# Fitting a minibinder to a Leptomonas DUF306 protein

The site on this DUF306 domain-containing protein from Leptomonas poses a mixed chemical problem. Its strands and an adjoining loop expose greasy side chains among hydroxyls, charges and backbone groups, so a partner must cover nonpolar surface while keeping polar groups satisfied. All structures and binding outcomes here are predicted, and none is measured.

Target: MKMSILFDKYNVEEFDSAPFTEHATVVFTKGEIGMMGLHAKVANVMSGDLHDQNHVLKGLVISTMMYGTETQMELERALSHGCDSGMAYKLRGGKVTLTTDSHTIVLTPQ

Starting binder, 90 residues: MIKVRVYRNKKGRVRIVIWQPVAPDRFALFAATVTNVDDDELDRLIRQLKKRAKKLAKENEDPLSKEEAGRNYARLESEYEEVFVEEVEE

The two are predicted to dock like this:
């Protein structure tokens, strides 16, 4: 499984095994060799570069500081923490599942 | 003038907050959160984040007044201990 299979535009479909009720997007793009660009929009815009080590994504992410709903803020914290600590990824049936030490995020192609 | 403020809580979580001016009395405000970083790594991350903030500020459609930015800070200052402040002219 190779990180380049993730390059696409996604909606957040599920968060912790429940439907995610806010509009949120995640875009993965090709970056420098061995890197993948992340651009996410929840309440805030989040931007960073991720690398892949044994099917775990990690990297530095910066975001704007706007207030969102508690549901939006929970997802943003999970993404930020996941990028810092590591997010395992799986692609199955067109859906990407990101798994952190405490959360699961399901992405579907736009 | 770009301003960088760094906050740490008792659990070792570090917030790096960047004020990027975009127009007179208008700011793009950015944050990153990292854990388990030493001072050398923190310096490196701040340099990387300043570059990324400048790039992301070009996409920011909702710049804040100084007063609005101050209100967005208030939550951080109530939960975190401020560690470091850097002010740099453009």
């Amino acid at each position: 499984m190779k990180m380049s299979i993730l390059f696409d535009k996604y909606n957040v479909e599920e968060f912790d095994s429940a439907p995610f009720t806010e509009h949120a997007t995640v875009v993965f793009t090709k970056g420098e060799i061995g890197m993948m660009g992340l651009h996410a929009k929840v309440a805030n815009v989040m931007s960073g570069d991720l690398h892949d080590q044994n099917h775990v994504l990690k990297g530095l992410v910066i975001s704007t500081m706007m207030y969102g709903t508690e549901t939006q803020m929970e997802l943003e914290r999970a993404l930020s923490h996941g990028c810092d600590s590591g997010m395992a990824y799986k692609l199955r049936g067109g859906k990407v599942t990101l798994t952190t030490d405490s959360h699961t995020i399901v992405l579907t192609p736009q | 003038m770009i301003k960088v403020r760094v906050y740490r809580n008792k659990k070792g979580r570090v917030r790096i907050v960047i004020w990027q001016p975009v127009a007179p009395d208008r700011f793009a405000l950015f944050a990153a959160t990292v854990t388990n970083v030493d001072d050398d790594e923190l310096d490196r991350l701040i340099r990387q984040l300043k570059k990324r903030a400048k790039k992301l500020a070009k996409e920011n459609e909702d710049p804040l007044s100084k007063e609005e930015a101050g209100r967005n800070y208030a939550r951080l200052e109530s939960e975190y201990e401020e560690v470091f402040v850097e002010e740099v002219e453009e």

At the start, L29 and A31 in the binder's third strand form backbone hydrogen bonds with target M65 and S63. The binder's first helix covers target L60 and I62, and its second reaches M65. Each mutant is built on the current lead, the best design so far, and all swaps are in the binder.

## 1. Positions 13 and 30

The binder is modified through R to K at position 13 and F to L at position 30, and its predicted affinity rises. Position 13 has no lasting target contact either way. In the third strand, leucine lies against target I62, S63 and T64 as phenylalanine does, while binder L56 gains target M46 and binder E59 gains a hydrogen bond to H39. The smaller side chain may let the surfaces settle together, though neither swap is tested alone. Both carry forward.

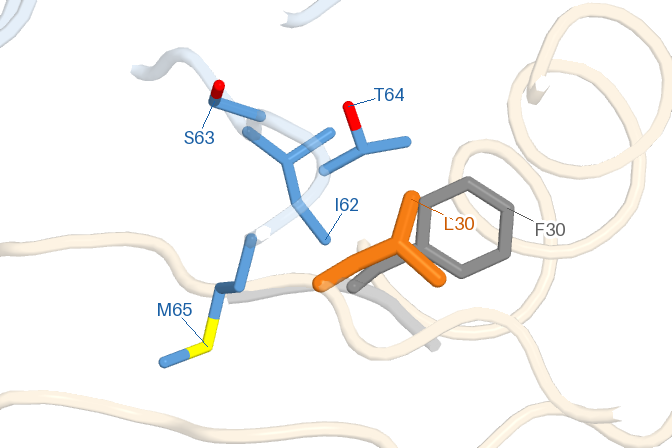
F to L at position 30, with the old side chain gray, the new one orange, and target I62, S63, T64 and M65 blue. Throughout, dashed lines are the polar contacts of just the one model drawn; the text goes by what most predictions agree on, which may be fewer bonds.

## 2. Positions 49 and 75

L to V at position 49 with R to E at position 75: essentially no predicted effect. In the first helix, valine still covers target L60 and I62. In the second, glutamate keeps a hydrogen bond to target Y67 but loses arginine's packing there. The current lead stays.

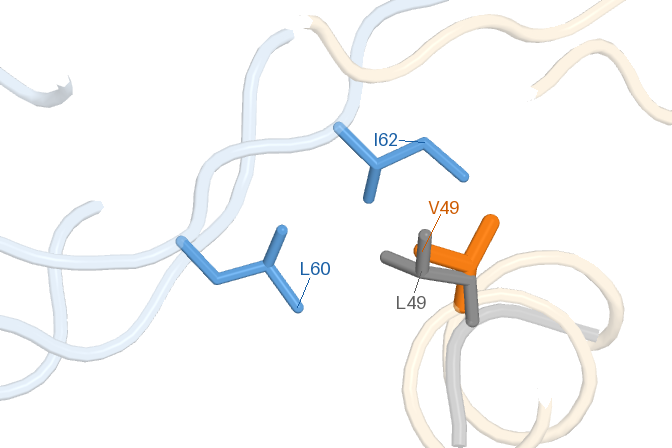
L to V at position 49, beside target L60 and I62.

## 3. Position 34

Carrying V to K at position 34, the mutant is predicted to bind much like the current lead. This third-strand valine only grazes target L60 and D84, whereas lysine rests on L60. A salt bridge from binder E61 to target K41 disappears, perhaps cancelling the gain. The swap is dropped.

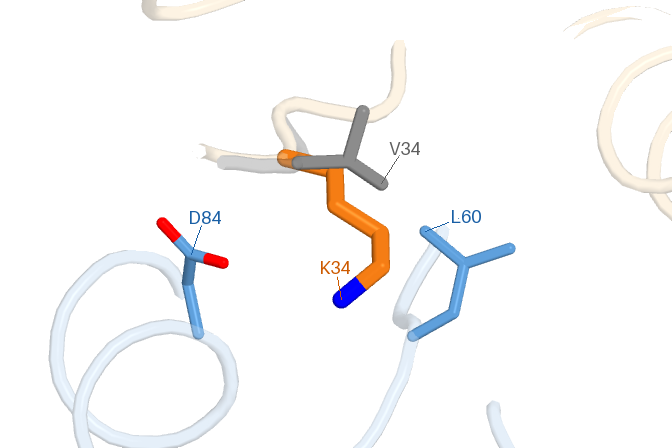
V to K at position 34, near target L60 and D84.

## 4. Positions 29, 33, 53 and 75

Combining L to N at position 29, T to N at position 33, A to F at position 53 and R to W at position 75 is worth a look, because it severely impairs predicted binding. No reliable bound arrangement emerges, so the new contacts are unknown. A polar group beside target M65 or a bulky ring near I62 could be responsible. None is kept.

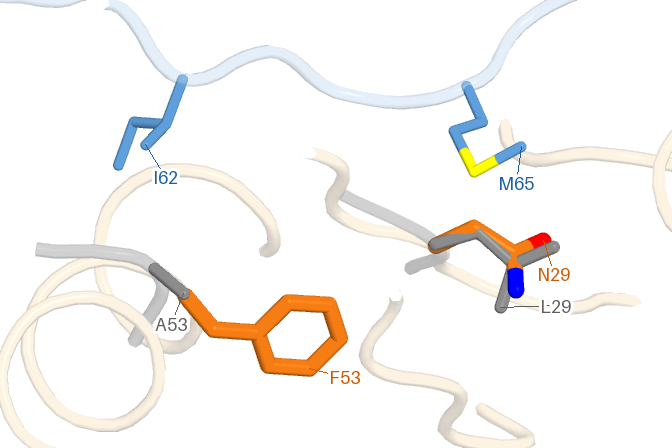
L to N at position 29 and A to F at position 53, with target I62 and M65.

## 5. Positions 32 and 49

With A to G at position 32 and L to F at position 49, predicted affinity falls steeply. Glycine removes the methyl resting on target I62 and may loosen the third strand. Phenylalanine still meets target L60 and I62 but could crowd them. Either may be at fault, and both are discarded.

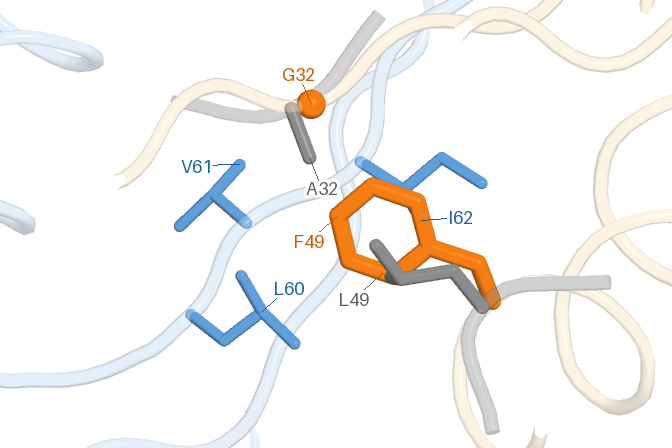
L to F at position 49 and A to G at position 32, with target L60, V61 and I62.

## 6. Position 72

N to R at position 72: favorable in the prediction. In the current lead, this second-helix asparagine has no stable hold on the target. Arginine hydrogen-bonds to the backbone of target M65 and lies along M65 and Y67, plausibly because it combines reach with a donor tip. Binder D62 also gains target M66, while binder R75 stops packing against Y67. The swap is kept.

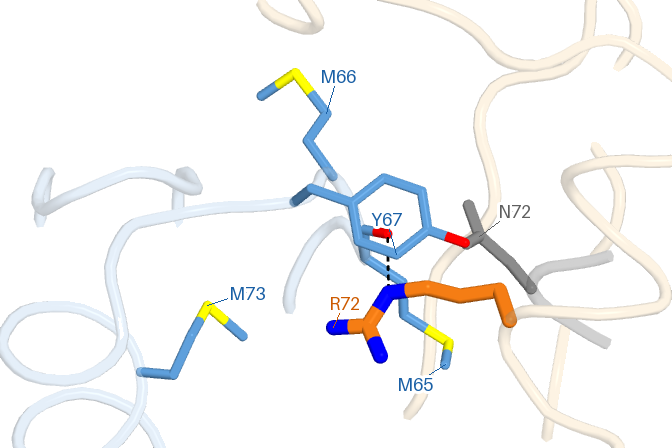
N to R at position 72, with target M65, M66, Y67 and M73.

## 7. Positions 35, 50, 61 and 78

Carrying T to S at position 35, K to I at position 50, E to I at position 61 and S to E at position 78, the mutant is expected to bind more strongly than the current lead. In the binder's loops, S35 adds a hydrogen bond to target D84 alongside its backbone one, and I61 nestles against target T64, whereas glutamate only skims K41 and M66. Binder L64 gains target M66, although L56 and E59 lose some packing. Positions 50 and 78 stay off the interface. Credit cannot be divided, and all four carry forward.

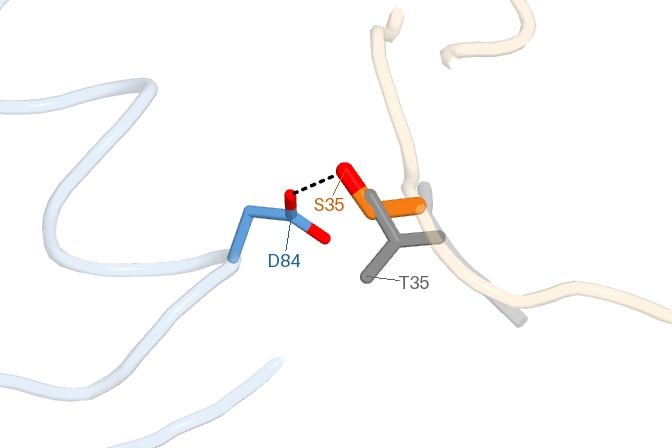
T to S at position 35, beside target D84.

## 8. Position 31

A to K at position 31 deserves attention, because it greatly weakens modelled binding. Lysine retains the backbone pairing with target S63 and the contact with M65, even adding a hydrogen bond to S63. Neighboring binder L30 loses target T64, hinting that the long chain fits awkwardly in this lead. The swap is not adopted here.

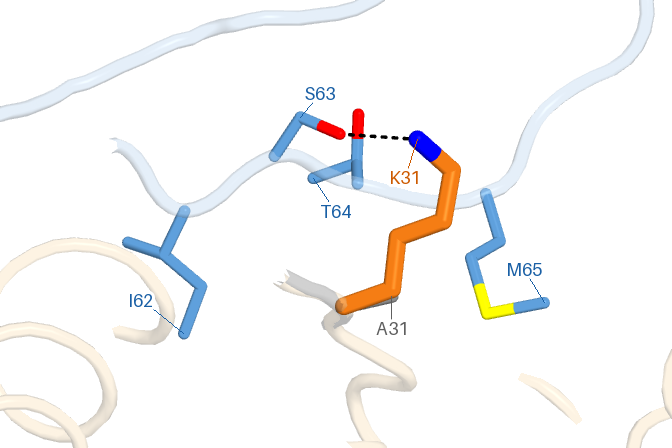
A to K at position 31, with target I62, S63, T64 and M65.

## 9. Positions 31 and 76

The binder takes A to K at position 31 and L to S at position 76, and its computed affinity drops sharply. K31 holds target S63 and M65, but binder L64 leaves M66. Position 76, in the second helix, makes no consistent contact before or after. Lysine alone could account for the drop, and the current lead stands.

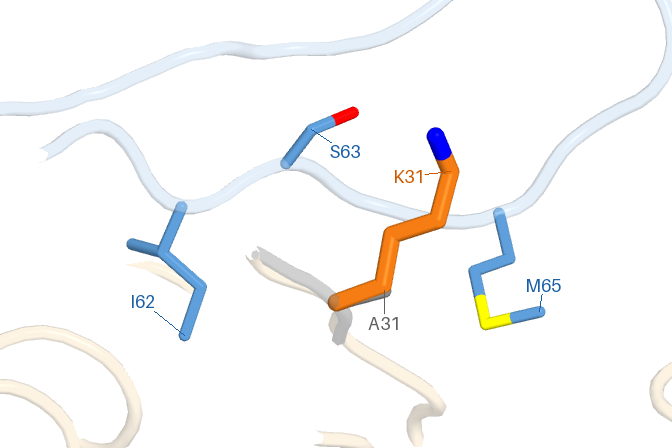
A to K at position 31, with target I62, S63 and M65.

## 10. Positions 31 and 79

A to K at position 31 with E to N at position 79: strongly unfavorable, as modelled. Lysine again adds a bond to target S63, while binder L30 loses T64 and binder L64 loses M66. Position 79, in the second helix, stays clear of the target and offers no rescue. The mutant is set aside.

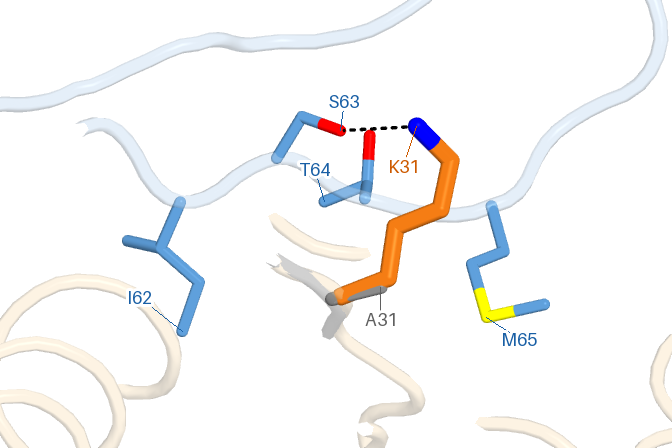
A to K at position 31, alongside target I62, S63, T64 and M65.

## 11. Position 62

Carrying D to V at position 62, the mutant is predicted to bind far more weakly than the current lead. Valine makes fuller contact with target M66 than aspartate does, but binder L64 loses that methionine. Aspartate may help shape this binder loop, and it stays.

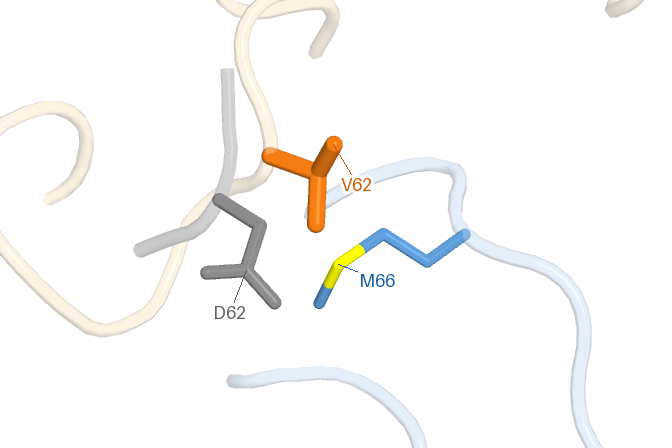
D to V at position 62, beside target M66.

## 12. Positions 13, 29, 31 and 48

The set of K to Q at position 13, L to K at position 29, A to Q at position 31 and Q to N at position 48 merits a look, because it badly impairs predicted binding. K29 and Q31 pair with the target backbone, yet binder R72 loses M65 and L64 loses M66. The shorter N48 no longer reaches target L60, and position 13 gives up a faint touch on target H81. No single cause is isolated, and nothing is kept.

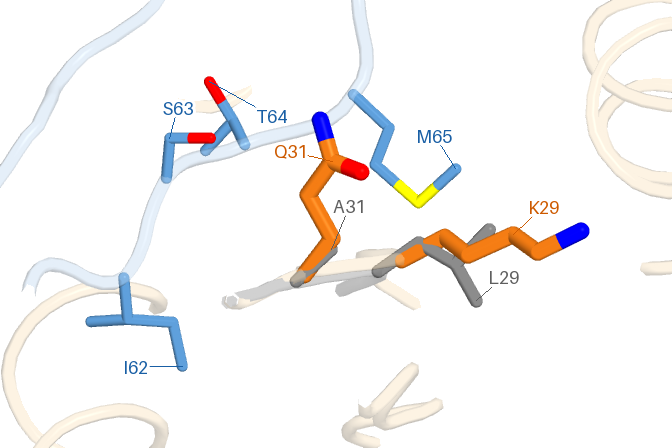
A to Q at position 31 and L to K at position 29, with target I62, S63, T64 and M65.

## 13. Position 49

After L to I at position 49, predicted affinity holds about steady. The similarly greasy isomer still covers target L60 and I62, although binder L45 and Q48 slip off L60. The current lead is unchanged.

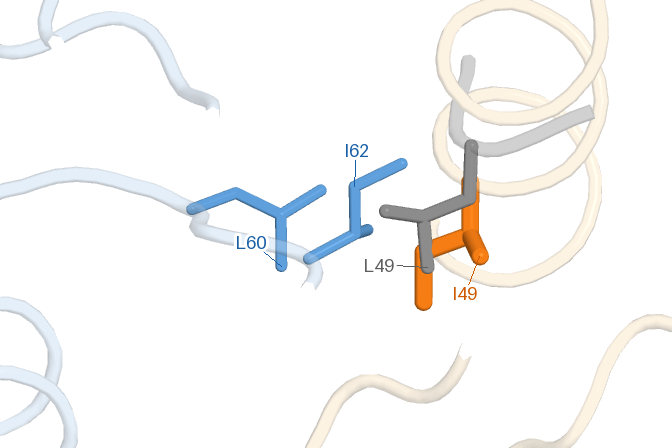
L to I at position 49, with target L60 and I62.

## 14. Positions 29 and 76

L to V at position 29 with L to S at position 76: highly unfavorable by prediction. Valine keeps contact with target M65 and makes a backbone bond to it, while target M66 trades binder L64 for R72. These contacts hardly explain so large a loss. Position 76 remains off the target, so the leucines may instead support the binder's fold. Both are retained.

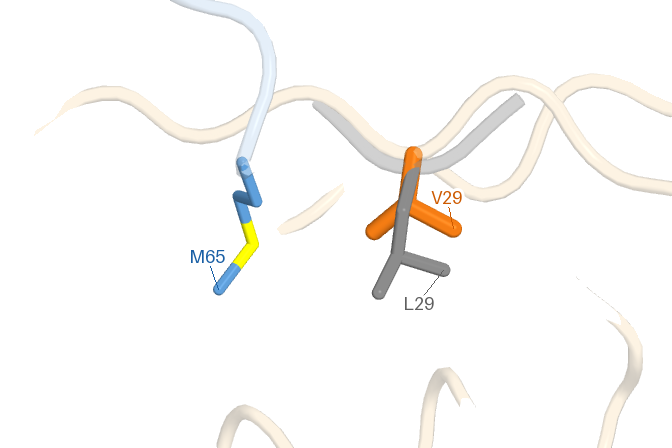
L to V at position 29, beside target M65.

## 15. Positions 31, 49 and 71

Carrying A to K at position 31, L to A at position 49 and R to K at position 71, the mutant is predicted to bind more strongly than the current lead. K31 preserves the contacts with target S63 and M65, A49 largely withdraws from L60 and I62, and position 71 still only brushes Y67. Binder L56 gains target I62, and binder D62 gains M66. A smaller residue at 49 may let the binder shift to accommodate the previously costly lysine, but position 71 could also contribute. All three carry forward.

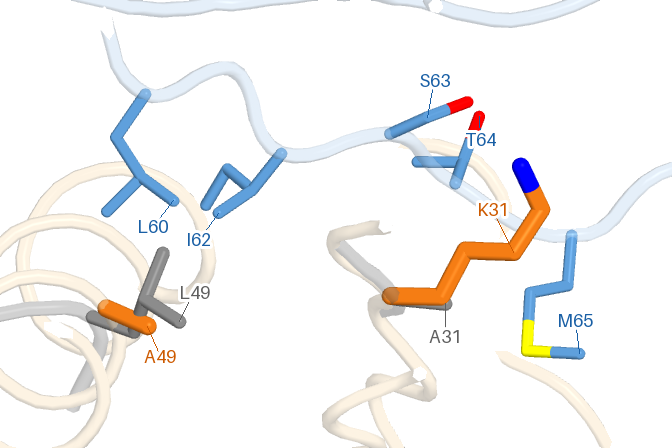
A to K at position 31 and L to A at position 49, with target L60, I62, S63, T64 and M65.

## 16. Positions 39, 52 and 75

Combining D to P at position 39, R to E at position 52 and R to E at position 75 is worth a look, because it scarcely moves predicted binding. In the first helix, E52 keeps the contacts with target S47, G48 and I62 but replaces the salt bridge to D49 with a like charge. E75 hydrogen-bonds to and leans on target Y67, possibly compensating. Position 39 stays away from the target. The swaps are not kept.

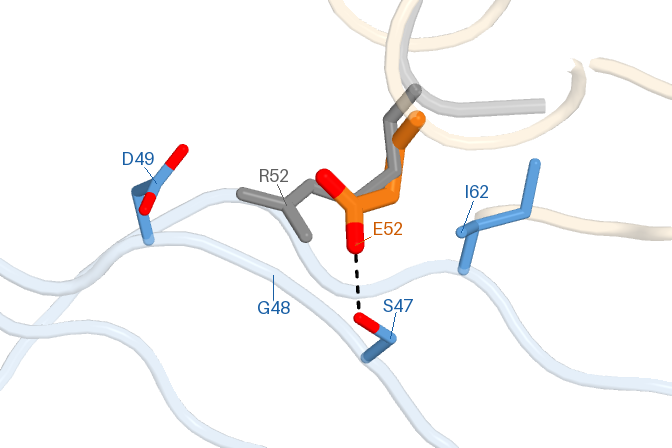
R to E at position 52, with target S47, G48, D49 and I62.

## The resulting design

Mutant 15 is the best overall. It includes the swaps from mutants 1, 6 and 7, has a confidently modelled interface, and is predicted to bind far better than the start.

Final binder: MIKVRVYRNKKGKVRIVIWQPVAPDRFALLKATVSNVDDDELDRLIRQAIKRAKKLAKENIDPLSKEEAGKRYARLEEEYEEVFVEEVEE

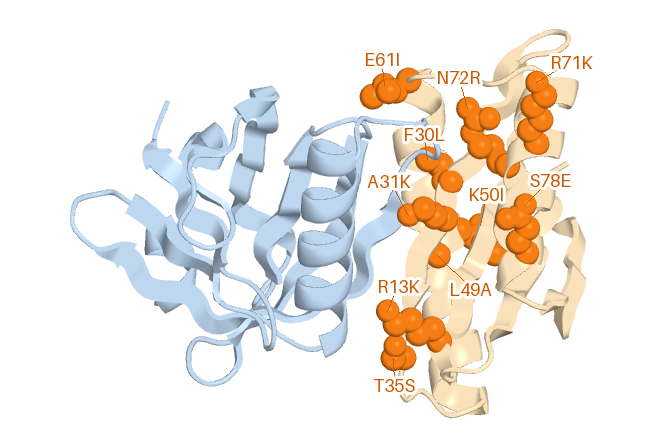
The final complex, with the target pale blue, the binder pale orange, and side chains that differ from the start as orange spheres.

## What this target wants

The predictions favor a binder strand that pairs with target S63 through the backbone at position 31, flanked by nonpolar L29, L30 and A32 against target M65, T64 and I62. From the first helix, L45 and Q48 cover target L60, and L56 covers V45 and I62. R52 pairs with target D49, though that charge appears negotiable alongside other swaps.

The clearest single predicted gain is a long hydrogen-bond donor, R72, reaching target M65 and Y67. In the loops, the favored design places a small hydroxyl, S35, at target D84, greasy I61 at V45, and D62 and L64 at M66.

The predictions disfavor valine at 62, along with mutants that replace L29 or combine glycine at 32 with phenylalanine at 49. Aliphatic side chains from alanine to leucine are tolerated at 49 in the combinations tried. Position 31 depends on context: alanine is the safer choice, and lysine is favored only in the company of A49 and K71.